Successive mutations of a minibinder against a Sarcocystidae transmembrane protein

The target is a transmembrane protein from the Sarcocystidae, possibly represented here by a single domain. The binding site consists of a loop and the helical segments on either side of it, and presents a mixture of hydrophobic and charged side chains. The starting binder is a helical protein of 92 residues. None of the binders described here has been made or assayed, and all structures and effects on binding are computed.

Target sequence: MEANSSSSSLPSVQKFFSDIRTACREAVAVNQVLQMLVDEMNSGGELMTMDQLKAAADYGKDIRPQVAGLATGTAAALAIKATGAFKNSPVWKPAAVVLPAWFAGFALFRLYSNFNFVRISMRDGDSKLARQLRAAYKKAAPPGSTTLENS

Starting binder sequence: SEELRERYREKHEELLAAADELARHIHHHHYHHAKFQILMKVAEAVDEDEEGFEEFMEELEERAKAAKDGDGAKLYERLIEAIRELRAVERA

In the starting model, the binder's second helix supplies most of the interface, running from the target loop at Gly44 and Glu46 past Met50 and Leu53 to Lys54, Ala57 and Lys61. The first and fourth helices also reach the site. Each variant is built on, and compared with, the best design so far, called the current lead.

The first variant, A43L, enlarges a binder alanine that rests against target Met50 and Leu53. The mutation is predicted to destabilize the complex severely. No reliable binding mode is found, which suggests that the space is too tight for leucine.

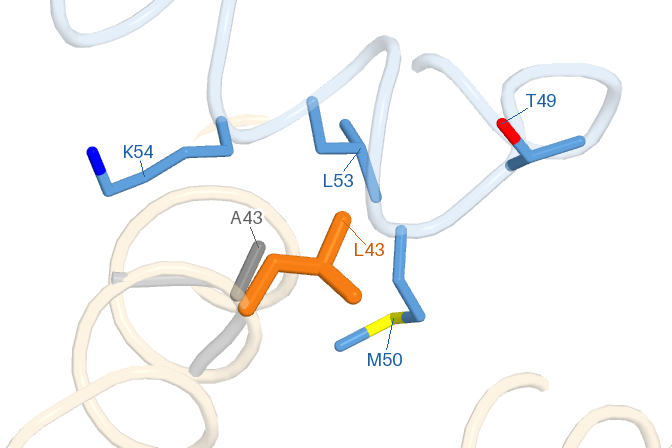
A43L laid onto the earlier design's pose near target Thr49, Met50, Leu53 and Lys54, with the old side chain gray, the new one orange and target residues blue. Dashes in these pictures mark polar contacts in a single prediction; some don't hold up in repeat predictions, and the text doesn't count them.

The next variant combines K35R and L39K. Binder Lys35 touches target Gly44 and forms a salt bridge with Glu46, while binder Leu39 lies against target Leu53. With these mutations, the complex is expected to form far less readily, and the binder cannot be placed with confidence. Arginine retains the positive charge, so a lysine forced against hydrophobic Leu53 is the likelier cause, although the two effects are not separated.

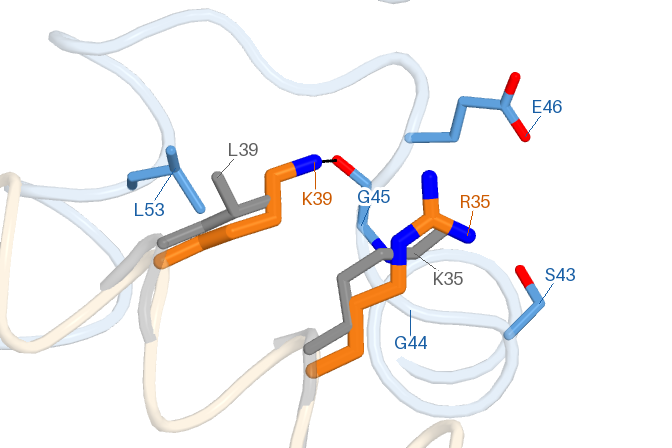
K35R and L39K, with target Ser43, Gly44, Gly45, Glu46 and Leu53.

K41D reverses the charge of a second-helix lysine that makes no consistent contact with the target. Following this mutation, predicted binding is enhanced, and the variant becomes the current lead. Asp41 makes no consistent contact either, and the only new feature is that binder Glu44 approaches the like-charged target Asp58. The contacts do not explain the gain.

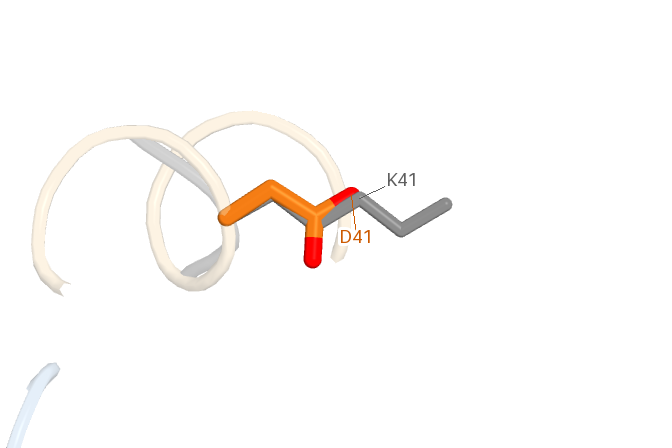
K41D, with no target residue close enough to be drawn.

V46F and L86F together alter the binder's surface around target Met50, which Val46 grazes and Leu86 rests against. The pair strongly destabilizes the modelled complex. Both phenylalanines reach Met50, and binder Phe36 gains a backbone hydrogen bond to target Gly44, but binder Leu15 loses its contact with Met50. The added bulk may crowd out existing packing, though neither ring can be blamed individually.

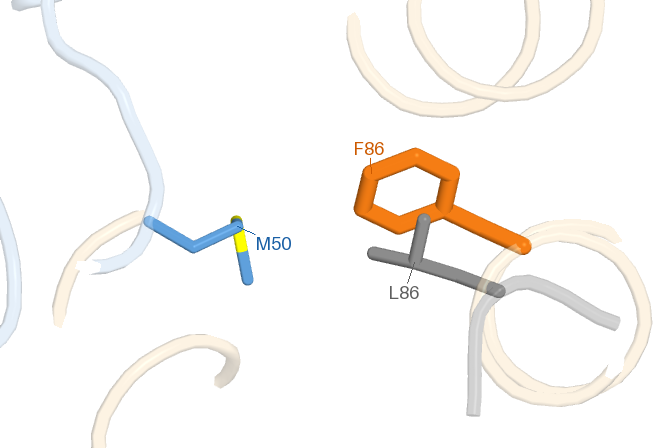
L86F, with target Met50.

A43Y places an aromatic residue where the binder's alanine meets target Met50 and Leu53. Upon this mutation, the complex is predicted to form much less readily. As with leucine, no dependable arrangement emerges, supporting the inference that only a small side chain fits here.

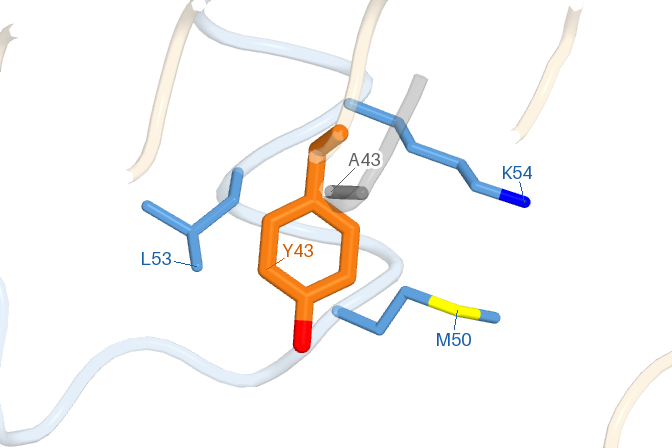
A43Y, with target Met50, Leu53 and Lys54.

Y76W exchanges a tyrosine in the binder's fourth helix that has no lasting contact with the target. Computed binding is essentially unaltered, and the current lead is retained. Tryptophan also stays out of the interface, which probably accounts for the tolerance.

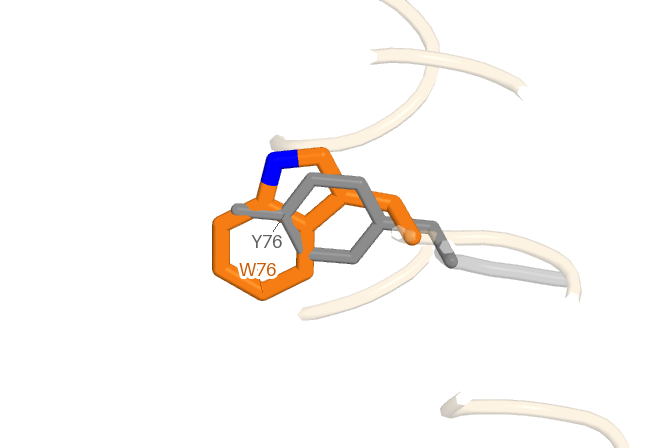
Y76W, with no target residue near enough to be shown.

K35M replaces the binder lysine that lies along target Glu46 and pairs with its charge. The mutation is predicted to destabilize the complex markedly. Methionine touches Gly44 and Glu46, and the backbone hydrogen bond from binder Phe36 to Gly44 appears, but the salt bridge is gone. This probably leaves Glu46 without a counter-charge, close to the binder's acidic Asp20.

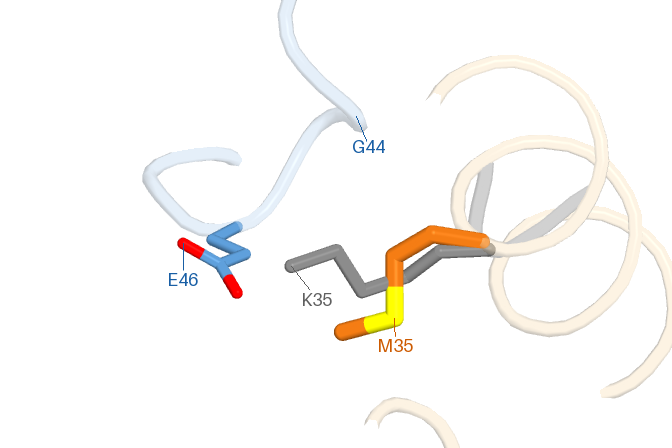
K35M, with target Gly44 and Glu46.

V46M lengthens the binder valine at the edge of target Met50. The complex is now expected to form more readily, and the mutation joins K41D in the current lead. Met46 still only brushes Met50, so the contacts offer no clear explanation. A flexible chain may fit more easily here, and methionine generally favors a helix more than valine does.

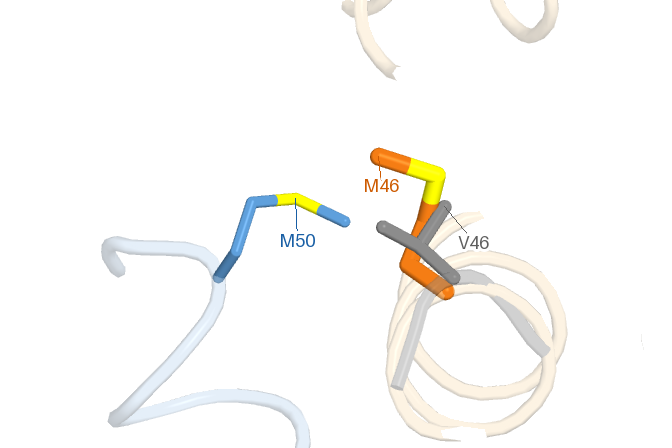
V46M, with target Met50.

K35M is then applied to this updated lead, in which binder Lys35 touches target Gly44 and Glu46 and makes the same salt bridge. Following the mutation, predicted binding is again sharply reduced. Methionine keeps the packing without the charge pairing, while binder Phe36 loses contact with target Met48 and binder Leu86 with target Met50. The repetition suggests that packing cannot substitute for a positive charge near Glu46.

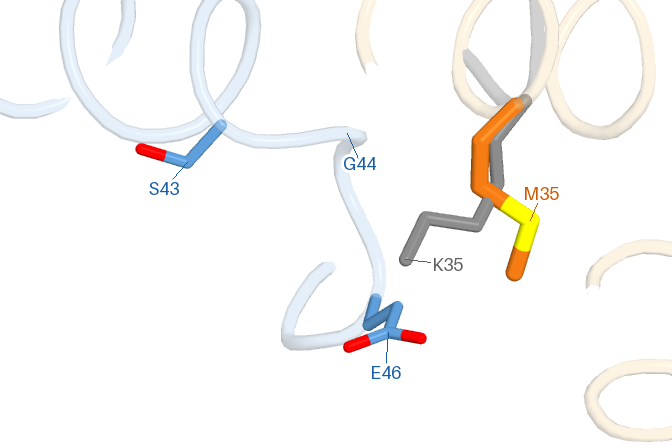
K35M, with target Ser43, Gly44 and Glu46.

L16V shortens a first-helix leucine of the binder that lies against target Glu46. It leaves the stability of the modelled complex about the same and is not carried forward. Valine preserves the contact, which may be all this position requires. Binder His12 gains a hydrogen bond to the backbone of target Met48, and binder Val42 reaches target Met50, without evident net benefit.

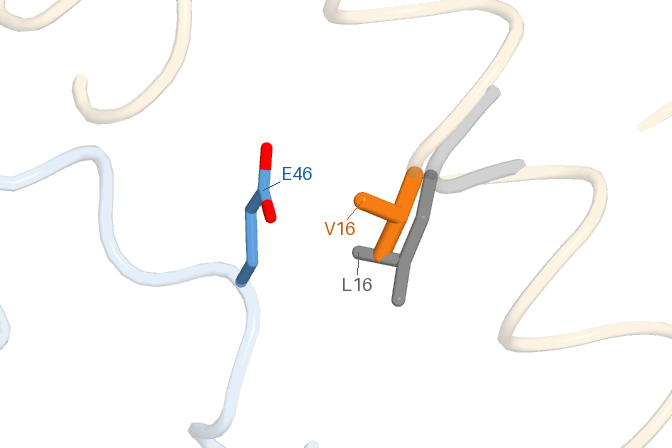
L16V, with target Glu46.

K35Y substitutes an aromatic ring for the binder lysine beside target Gly44 and Glu46. The complex is predicted to form far less readily, and no trustworthy placement is obtained. Tyrosine cannot supply the salt bridge, and its ring may also fit poorly against the loop.

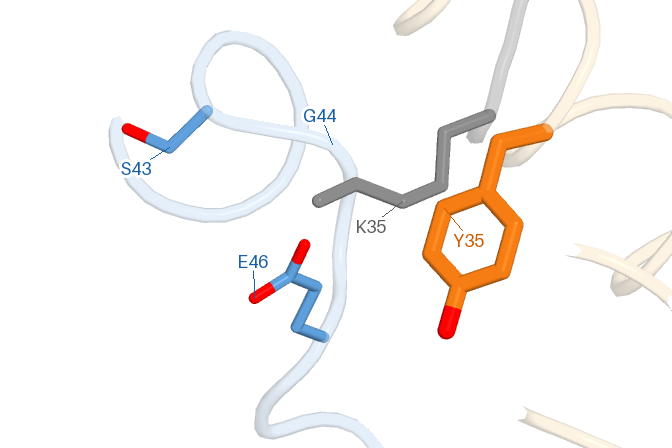
K35Y, with target Ser43, Gly44 and Glu46.

The following variant pairs D20R with K35M. Binder Asp20 sits close to the like charge of target Glu46, whose salt-bridge partner is binder Lys35. After these mutations, computed binding is enhanced, and both enter the current lead. Arg20 now forms the salt bridge, while Met35 lies against Glu46. Because K35M alone is strongly unfavorable in the same background, D20R evidently compensates for it, probably by turning a repulsion into an attraction. The target thus seems to need a positive partner for Glu46, which can come from either helix. Whether Met35 helps in this setting is unknown, since D20R is not examined alone.

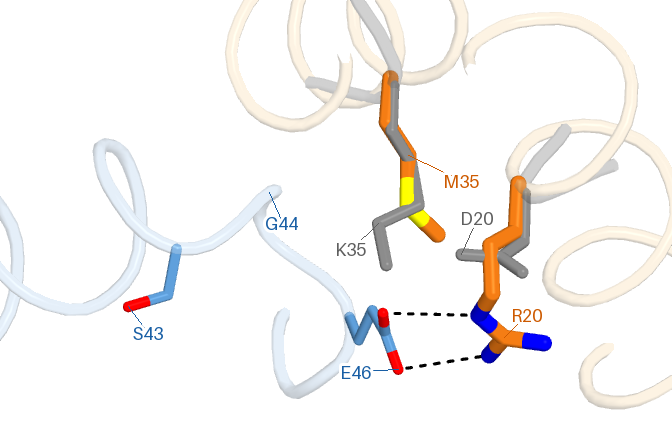
D20R and K35M, with target Ser43, Gly44 and Glu46.

L15F and L16A change adjacent binder leucines, which contact target Met50 and Glu46 respectively. Together they greatly destabilize the predicted complex. Phe15 still meets Met50, but Ala16 no longer reaches the target, and binder Ala43 and Leu86 both lose contact with Met50. Crowding by the ring, the gap left by alanine, or both could be responsible.

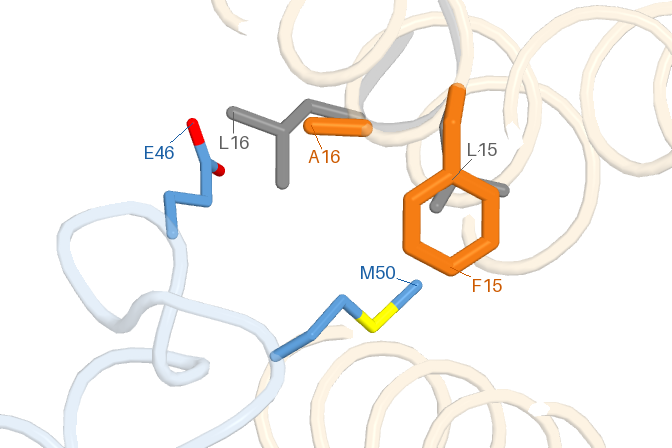
L15F and L16A, with target Glu46 and Met50.

L39Y enlarges the binder leucine that faces target Leu53. Upon this mutation, the complex is expected to form much less readily, with no reliable binding geometry. Taken with the earlier variant containing L39K, this suggests that the position suits a compact aliphatic side chain better than a bulky or charged one.

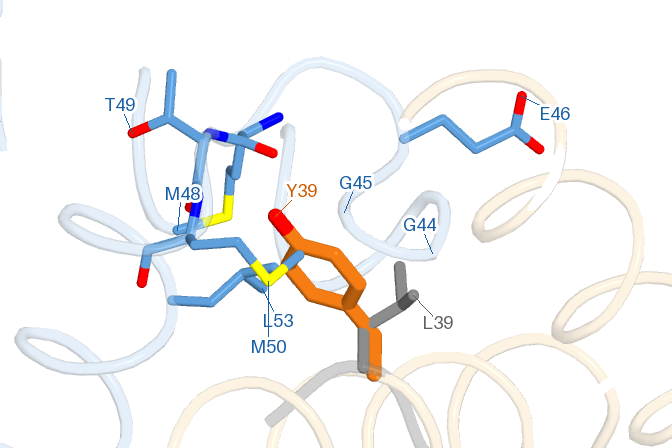
L39Y laid onto the earlier design's pose, with target Gly44, Gly45, Glu46, Met48, Thr49, Met50 and Leu53.

R63K swaps one basic residue for another in the binder's third helix, where the arginine has no regular contact with the target. Predicted binding is practically unaltered, and the current lead stands. Lysine likewise makes no contact, as is consistent with a conservative change outside the interface.

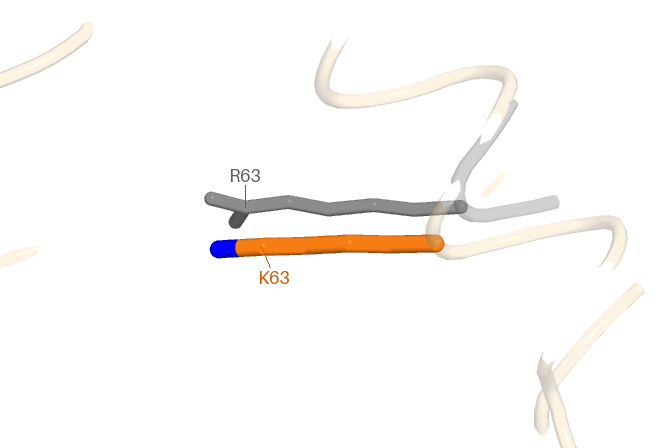
R63K, with no target residue within drawing range.

Y8L and R20D alter binder Tyr8, which only skims target Met50, and binder Arg20, the salt-bridge partner of target Glu46. The combination is predicted to destabilize the complex severely, and no credible bound arrangement remains. With methionine at position 35, restoring Asp20 leaves Glu46 beside a like charge and without a partner. This recreates the unfavorable situation of K35M alone, although Y8L may contribute as well.

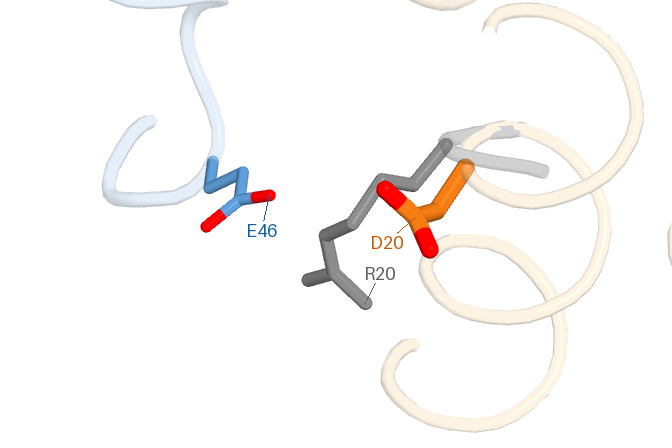
R20D, with target Glu46.

The best design overall carries D20R, K35M, K41D and V46M. Its interface is modelled with confidence, and it is predicted to bind far better than the starting design.

Final binder sequence: SEELRERYREKHEELLAAARELARHIHHHHYHHAMFQILMDVAEAMDEDEEGFEEFMEELEERAKAAKDGDGAKLYERLIEAIRELRAVERA

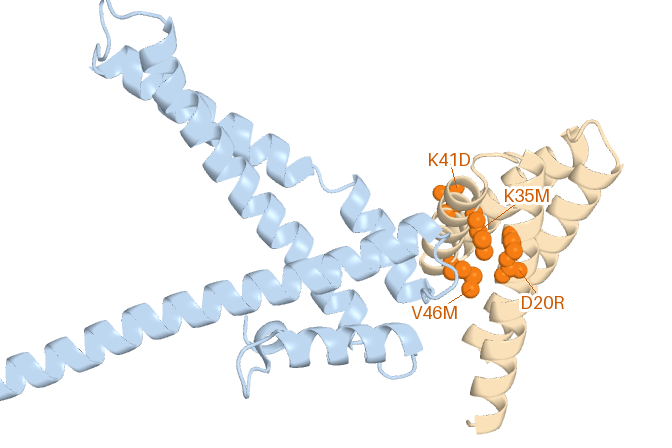
The final complex, with the target pale blue, the binder pale orange and the side chains that differ from the start shown as orange spheres.

The predictions favor a binder that fits closely around the target's hydrophobic Met50 and Leu53. Binder Leu15, Leu39, Ala43 and Leu86 provide this surface, with a small residue preferred at 43 and leucine at the others. Larger side chains at these positions, and lysine at 39, occur only in variants predicted to bind far worse. Methionine is favored at binder position 46 and aspartate at 41, although the contacts explain neither preference.

The predictions also favor a positive partner for target Glu46, best supplied in this series by binder Arg20, with Met35 and a leucine or valine at 16 alongside. Removing that partner without replacing it, especially with an acidic residue nearby, is to be avoided. The rest of the modelled interface is never mutated, so its requirements remain untested: binder His32 lies against target Ser43 and Gly44, Phe36 covers target Met41, Gly44, Met48 and Leu53, Met40 meets target Ala56 and Ala57, and the binder's acidic Glu44 and Asp47 pair with target Lys61 and Lys54 respectively.